Researcher: The target is the archaeal chemotaxis protein CheY: MSKKIMVVDDEPDILTTVGQMLEMSGFEVIRAASGKECIKKLTQSSANPDLIVLDIMMPEVSGWDVAAKIKENPRWNKIPIVFLTAKGDVMSIGMGGMTSEDYIVKPFDIKDLIERVKKILENY

The starting design is a 67-residue minibinder: SYNFKPNSEENIPKAAARVMFYEILKKKGKRKILKKLKRKLKKVEEPRFSRVLELLIEMLEKYIASQ

Predicted structure:
């Protein structure tokens, strides 16, 4: 049974490229172009994704607010999150030392992202 | 629910604090964690992360007091 990855990013090139590489690696992919779309798809689905790749740097709604809503909901709060962050973002650096989530700095090597996803899911 | 707050100097740190708060709720030893957070706040120089820690400490104190 293939693992299901949700990718949340407002940049169409990220959604297309990361999604395609994850699919080529054997994952099912759910794409969301915004925080609102992410929550809508989580709410409408009967099955949770096994992992969420979440861009922090989205306009209008930050990935922090999306992550907070995911973590406060008992249905979703066990889903591991991998954050995509900006280089030099001091808040992400501070948060990375305090939380269990993985943080990947843009620009990133897509192969490194996929290996990180595989490693997280091996522990589940 | 889709009740998201707009991006702002206040809402982004508040959301980040909530992320850490819900992680802490899963853990034992919340008073020990609170003491570590207060010590860390004294050392943090970056204002946005300092604000995250202030909000988190406030949330955790209110939670502990309600137990």
């Amino acid at each position: 049974m293939s693992k299901k990855i949700m990718v949340v990013d407002d940049e169409p090139d990220i959604l297309t490229t990361v999604g395609q590489m994850l699919e080529m690696s054997g994952f099912e992919v759910i794409r969301a172009a915004s925080g609102k779309e992410c929550i809508k798809k989580l709410t409408q689905s009967s099955a949770n994704p096994d992992l969420i790749v979440l861009d922090i740097m989205m306009p209008e709604v930050s990935g922090w607010d999306v992550a907070a809503k995911i973590k406060e909901n008992p249905r979703w709060n066990k889903i591991p999150i991998v954050f995509l962050t900006a280089k030099g973002d001091v808040m992400s650096i501070g948060m990375g030392g305090m939380t269990s989530e993985d943080y990947i700095v843009k620009p990133f090597d897509i192969k490194d992202l996929i290996e990180r996803v595989k490693k997280i899911l091996e522990n589940y | 629910s889709y009740n998201f707050k707009p991006n702002s100097e206040e809402n982004i740190p508040k959301a980040a604090a909530r992320v850490m708060f819900y992680e802490i709720l899963k853990k034992k030893g919340k008073r020990k964690i609170l003491k570590k957070l207060k010590r860390k706040l004294k050392k943090v120089e970056e204002p946005r992360f300092s604000r995250v820690l202030e909000l988190l400490i406030e949330m955790l104190e209110k939670y502990i007091a309600s137990q």

Where do they meet?

Modeller: The binder's opening loop lies by target Ile39 and Val61. Its first helix crosses target Trp64, Ala68 and Met95, beside the charged Asp65, Lys71 and Glu72, and its third helix faces target Met91 and Gly94. Every structure and binding effect here is computed, not measured. Each mutant is compared with the parent sequence, the best design so far.

Researcher: What happens with A16L, Y22H and R48Q?

Modeller: Predicted affinity falls sharply. His22 and Gln48 keep the old partners. Leu16 adds target Met91 to alanine's contacts with Trp64 and Met95, but binder Val19 loses Trp64. Leucine may wedge the helix away, though no change is isolated.

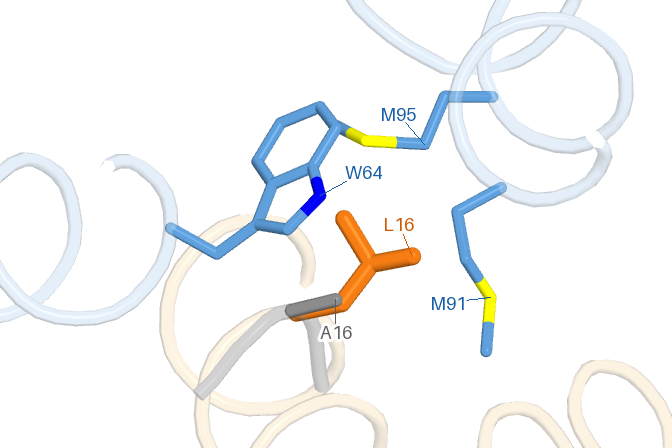
A16L beside target Trp64, Met91 and Met95, with the old side chain gray, the new one orange and target residues blue. Each close-up shows one of several predicted models, with close polar atoms joined by dashes; the text follows the consensus of the predictions, so the two can differ.

Researcher: And Y2D?

Modeller: Predicted binding is about the same, so the parent sequence stays. Neither tyrosine nor aspartate at this loop position touches the target steadily.

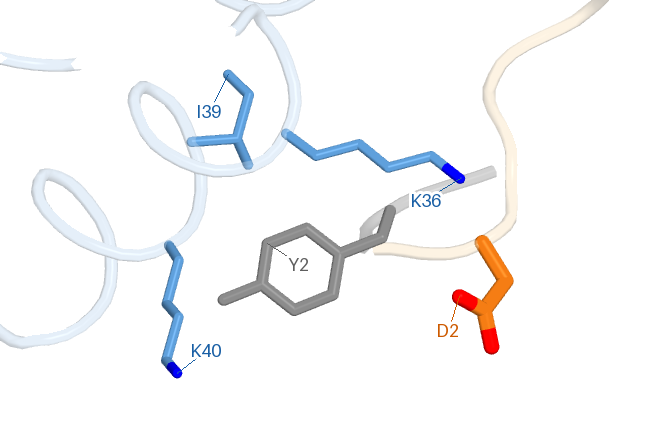
Y2D with target Lys36, Ile39 and Lys40.

Researcher: What about Y2F, I12Y and F49N?

Modeller: This mutant is predicted to bind far more weakly, in a shifted pose. Phe2 reaches target Ile39, while Tyr12 trades target Met91 for hydrogen bonds to Trp64 and Asp89. Asn49 leaves target Gly94 and Met95 for Val90 and the Gly88 backbone. Binder Ala16 and Val19 also lose Met95, and Arg18 its salt bridge to Asp65. The new polar bonds seem poor compensation for lost nonpolar packing.

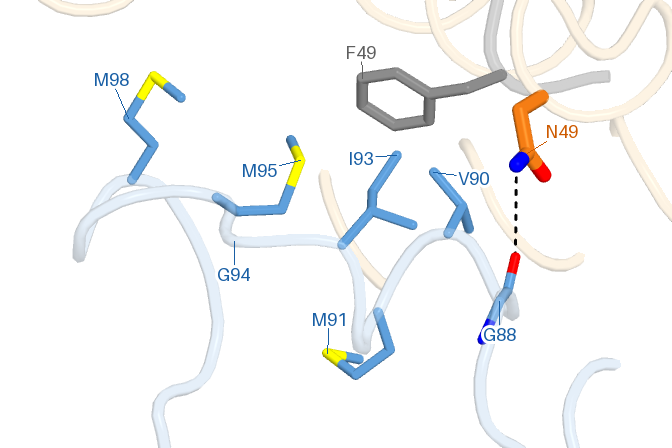
F49N with target Gly88, Val90, Gly94 and Met95.

Researcher: Suppose Y2F comes with K5Q and Y22E.

Modeller: That is expected to hurt badly. Phe2 gains target Ile39 and Trp76, Gln5 keeps the backbone hydrogen bond to target Asp65, and Glu22 still lies against target Lys71 and Glu72. These contacts don't explain the loss, though an acid replacing a ring beside Glu72 may contribute.

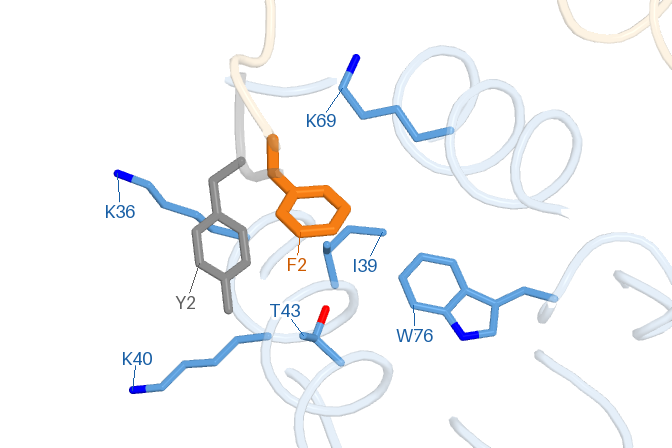
Y2F with target Ile39 and Trp76.

Researcher: What does R18E do alone?

Modeller: Predicted affinity falls. On the first helix, Arg18 forms salt bridges with target Asp65 and Glu72 and rests on Ala68. Glutamate loses all that and puts a negative charge near Asp65, so this spot appears to favor a positive side chain.

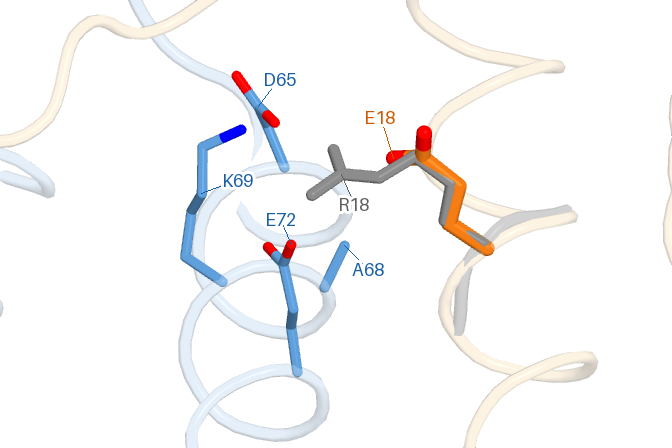
R18E with target Asp65, Ala68, Lys69 and Glu72.

Researcher: How do A16V, F21Y and E46D fare?

Modeller: They leave predicted affinity essentially unchanged and are not kept. Val16 retains target Trp64 and Met95 and adds Met91. Position 21 has no steady contact either way, and Asp46 touches target Val90 as glutamate does. In this combination, a compact valine seems to fit at 16.

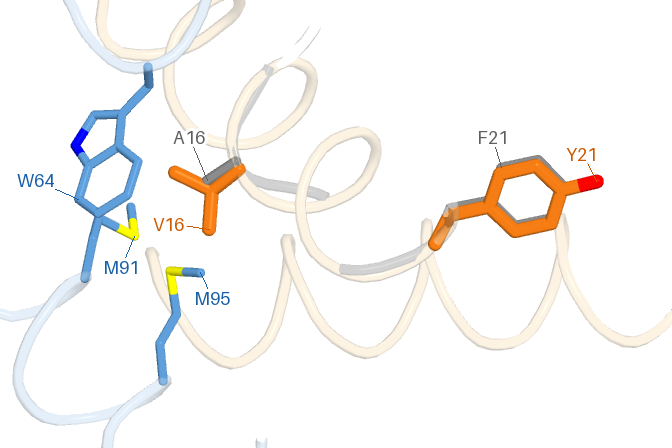
A16V and F21Y, with target Trp64, Met91 and Met95.

Researcher: And F4M, E46Y and F49I?

Modeller: The mutant is inferior by the score. Phe4 spreads over target Gly35, Lys36, Ile39, Val61, Asp65, Val66 and Lys69, whereas methionine keeps only Gly35 and Val61. Tyr46 stays on target Val90, Ile49 trades target Met95 for Met91, and binder Val19 loses Lys71 and Met95. Thinner packing at several places is a plausible cause.

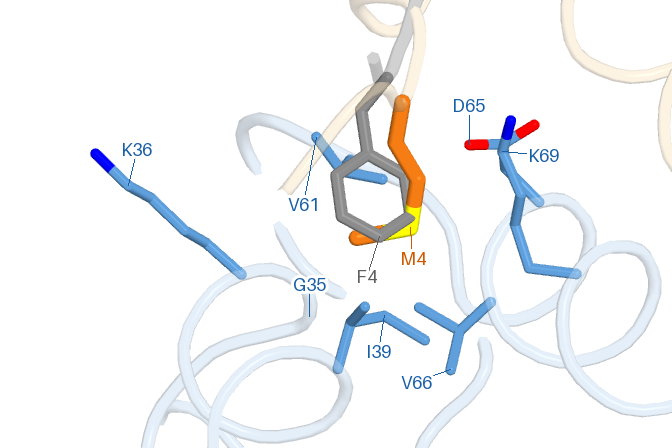
F4M with target Gly35, Ile39, Val61 and Val66.

Researcher: What about K26R, E46Q and F49W?

Modeller: Predicted binding is much weaker, and the pose moves. Arg26 behaves like lysine, bonding to the target's Asn77 backbone near the like-charged Lys71. Gln46 only grazes target Val90. Trp49 leaves target Gly94 and Met95 for Asp89, Val90 and Met91, while binder Ile12 loses Met91 and Ala16 loses Met95. The larger ring may not fit where phenylalanine sits.

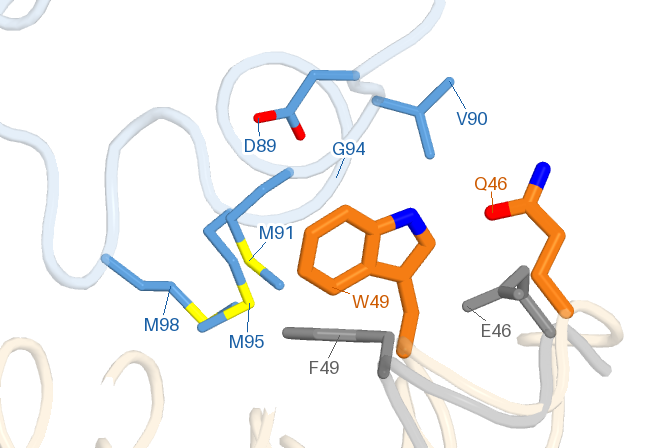
F49W and E46Q with target Val90, Met91, Gly94 and Met95.

Researcher: And V19L, K26G and L37I?

Modeller: This mutant is predicted to bind more tightly and becomes the parent sequence. Leu19 keeps valine's contacts with target Trp64, Ala67, Ala68, Lys71 and Met95, and extends to Phe83. Gly26 gives up the Asn77 bond but removes a positive charge near Lys71. Position 37 only brushes target Met98 either way. Binder Glu23 exchanges its Lys71 salt bridge for contact with target Thr99 and a hydrogen bond to the Ser100 backbone. Fuller packing and less repulsion could both contribute.

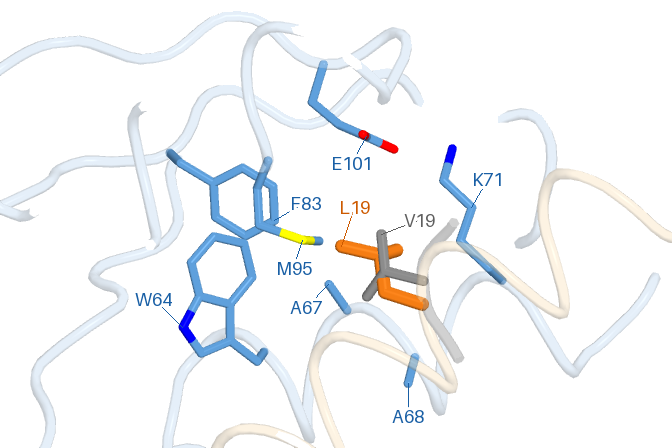
V19L with target Trp64, Ala67, Ala68, Phe83 and Met95.

Researcher: What does A16E do?

Modeller: Predicted affinity drops steeply, and no reliable pose emerges. Ala16 sits against target Trp64 and Met95, where glutamate would probably bury both a charge and extra bulk.

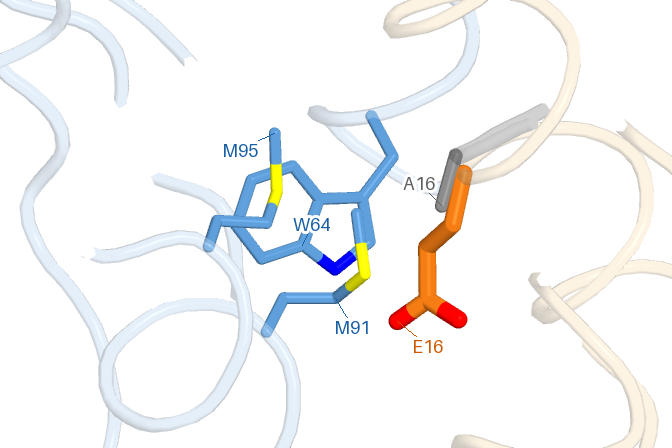
A16E with target Trp64, Met91 and Met95.

Researcher: How about F4K, R18I and E23L?

Modeller: They are expected to hurt greatly. With the binding mode uncertain, I can only say what they remove: Phe4's ring from around target Ile39 and Val61, Arg18's salt bridges, and the acid group of Glu23 beside target Ser100. Each reverses the polar or nonpolar character of a contact.

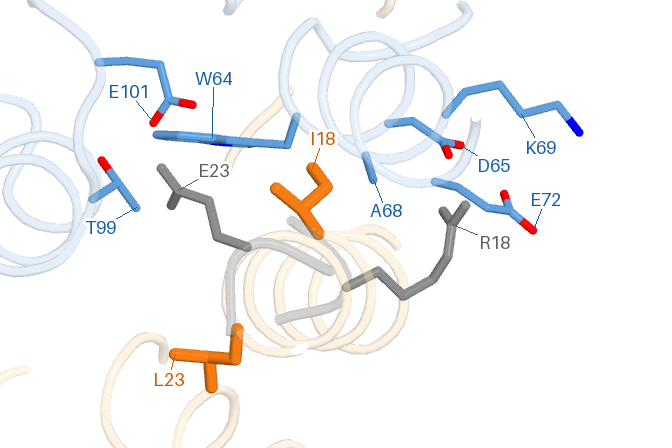
R18I and E23L, overlaid on the parent pose, with target Asp65, Glu72, Thr99 and Glu101.

Researcher: And P6R, A16G and M20V?

Modeller: The mutant is far inferior by the score and has no dependable pose. In the parent sequence, Pro6 hardly meets target Glu60, but Met20 covers target Met95, Met98 and Thr99. Valine has less reach, and glycine removes Ala16's methyl from Trp64 and Met95. Both could also weaken the helix.

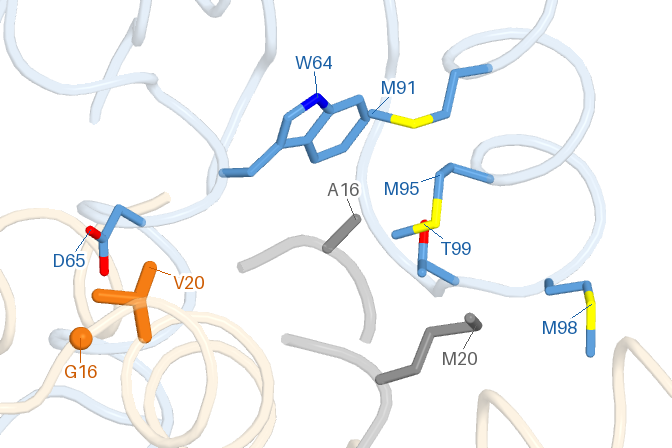
M20V and A16G, overlaid on the parent pose, with target Trp64, Met95, Met98 and Thr99.

Researcher: What comes of L19K, Y22E and E23D?

Modeller: Predicted affinity falls a long way, with the pose unresolved. Lysine would bring a charge into Leu19's largely nonpolar pocket by target Trp64 and Phe83. Glu22 removes the ring lying on target Lys71 and Glu72, and the shorter Asp23 may not reach target Ser100. Their effects can't be separated.

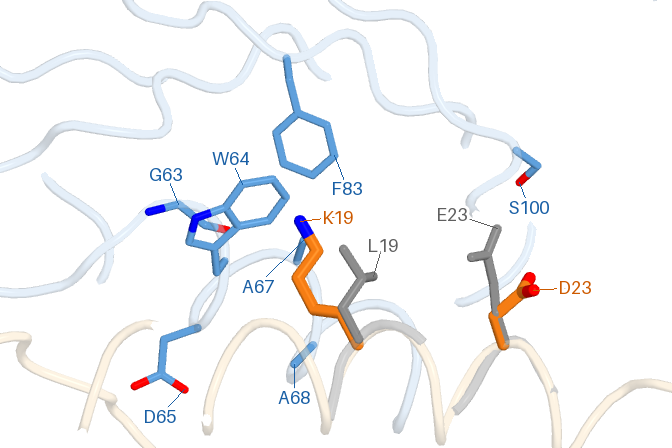
L19K and E23D, overlaid on the parent pose, with target Trp64, Phe83 and Ser100.

Researcher: What about F4L alone?

Modeller: Predicted affinity rises, and the change joins the parent sequence. Leu4 keeps target Gly35, Lys36, Ile39, Val61, Asp65 and Val66, losing only Lys69. No added contact at this position explains the gain. A branched side chain may simply fit better than the ring, while holding contacts that methionine loses in the earlier mutant.

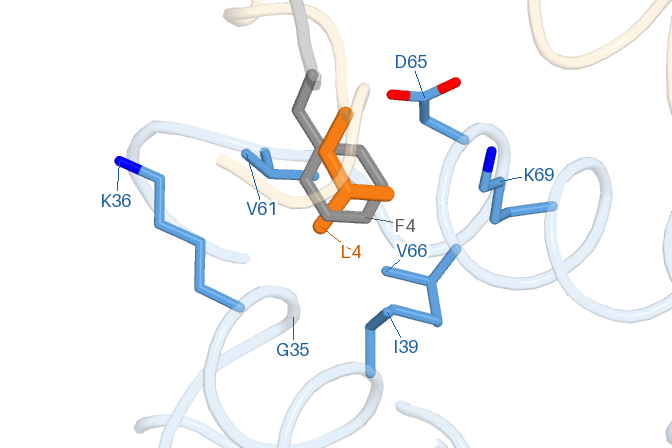
F4L with target Gly35, Ile39, Val61, Val66 and Lys69.

Researcher: And A16G, F49Y and V52N?

Modeller: Binding is predicted to be far weaker, with no trustworthy placement. On the third helix, Phe49 covers target Gly94, Met95 and Met98, and Val52 touches target Met91. A hydroxyl and an amide probably suit that greasy surface poorly, and glycine again strips the methyl from position 16.

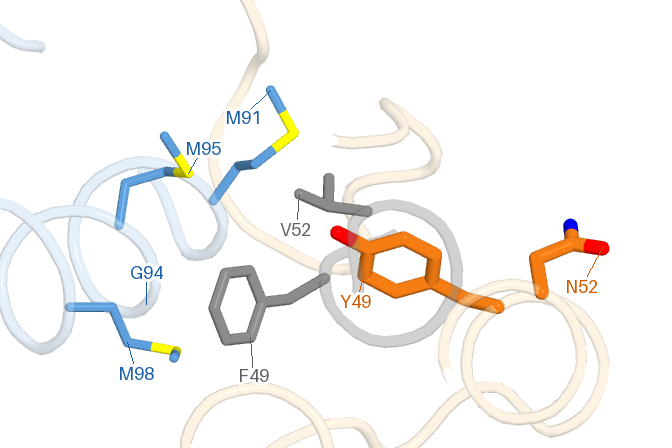
F49Y and V52N, overlaid on the parent pose, with target Met91, Gly94, Met95 and Met98.

Researcher: How do L4E, K5Y and L53F fare?

Modeller: They are expected to hurt severely. Glu4 loses all of leucine's contacts, and Tyr5 loses the backbone bond to target Asp65. Binder Tyr2, which now rests on target Ile39 and Lys40 in the parent sequence, lets go, and Asn7 loses its backbone bond to target Glu60. Phe53 touches target Met98 as leucine does. The loop seems to peel away, perhaps because its nonpolar anchor is now charged.

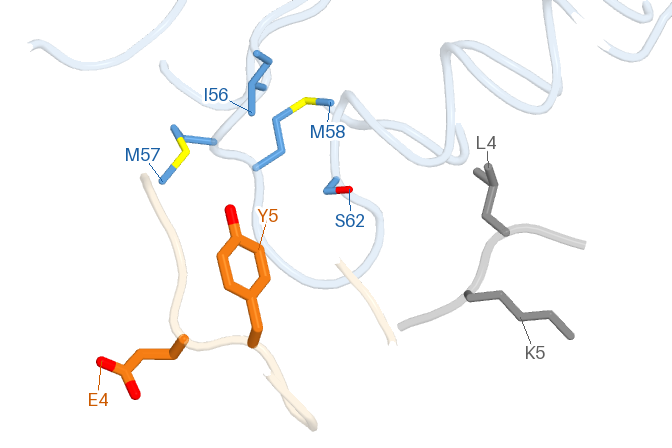
L4E and K5Y, with the old binder overlaid on the new pose, near target Ile56, Met57, Met58 and Ser62.

Researcher: What about I12M, A16R and R18M?

Modeller: Predicted affinity plunges, and the complex can't be modelled with confidence. Met12 replaces the branched side chain on target Met91, Arg16 would force a long, charged group against target Trp64 and Met95, and Met18 cannot form salt bridges. The last two look the likelier causes.

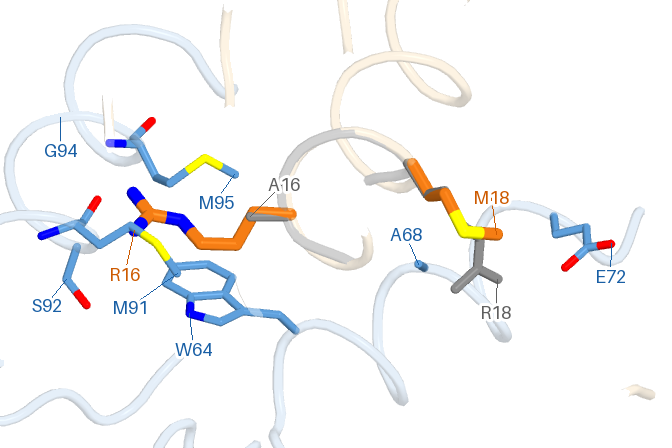
A16R and R18M, overlaid on the parent pose, with target Trp64, Ala68, Glu72 and Met95.

Researcher: And N7S?

Modeller: The mutant is predicted to bind more weakly. In the opening loop, Asn7 hydrogen-bonds to the backbones of target Met58, Glu60 and Ser62. Serine keeps the last two, but loses Met58 and the packing along Glu60, Val61 and Ser62. Binder Ile12 also leaves target Met91 as Arg48 meets it. Serine is probably too short to replace the amide.

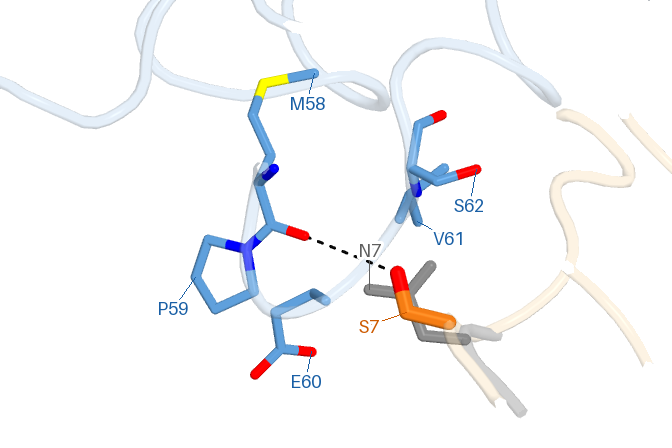
N7S with target Met58, Glu60, Val61 and Ser62.

Researcher: What does A16Y do?

Modeller: It is far inferior by the score, with no convincing pose. The space against target Trp64 and Met95 appears to accept alanine or valine but not a large ring.

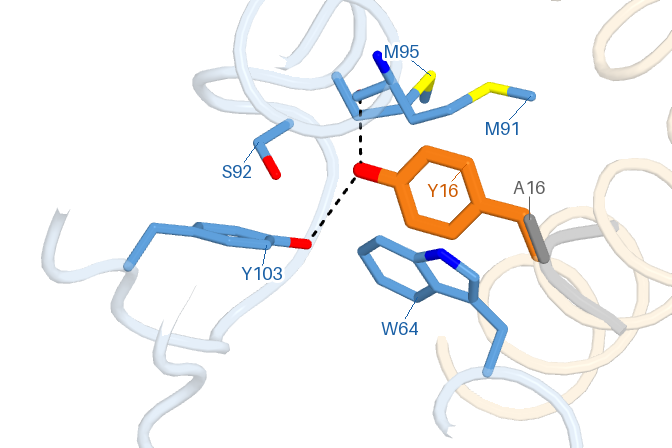
A16Y with target Trp64, Met91 and Met95.

Researcher: Which design is best overall?

Modeller: The one carrying F4L, V19L, K26G and L37I, which has a confidently modelled interface and is predicted to bind far more tightly than the start: SYNLKPNSEENIPKAAARLMFYEILGKKGKRKILKKIKRKLKKVEEPRFSRVLELLIEMLEKYIASQ

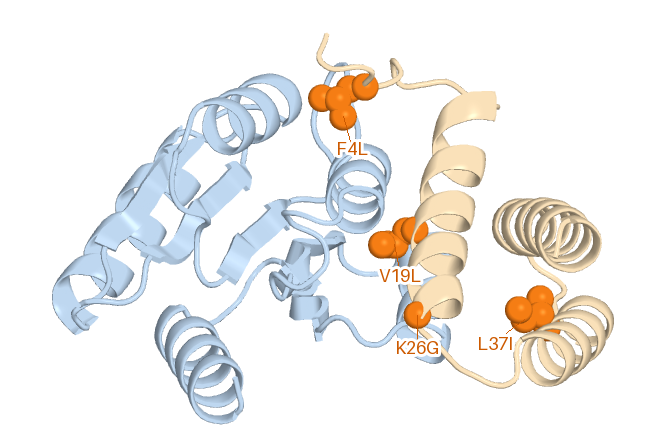
The final complex, with the target pale blue, the binder pale orange and side chains that differ from the start as orange spheres.

Researcher: So what does this target want from a binder?

Modeller: The predictions favor a nonpolar center with polar contacts around it. In the binder's loop, that means leucine at 4 against target Ile39 and Val61, and asparagine at 7 bonding to the target backbone. On the first helix, they favor a small nonpolar residue at 16 against target Trp64 and Met95, and arginine at 18 bridging target Asp65 and Glu72.

Less certainly, since the evidence comes from combined changes, they favor leucine at 19 reaching target Phe83, tyrosine at 22 over Lys71 and Glu72, and glutamate at 23 by Ser100. The same caution applies to Ile12, Met20, Phe49 and Val52 covering the target's methionines.

The predictions argue against bulk or charge at 16, an acid at 18 and a shorter side chain at 7, and more tentatively against charge at 4 or 19 and polar or larger groups at 49.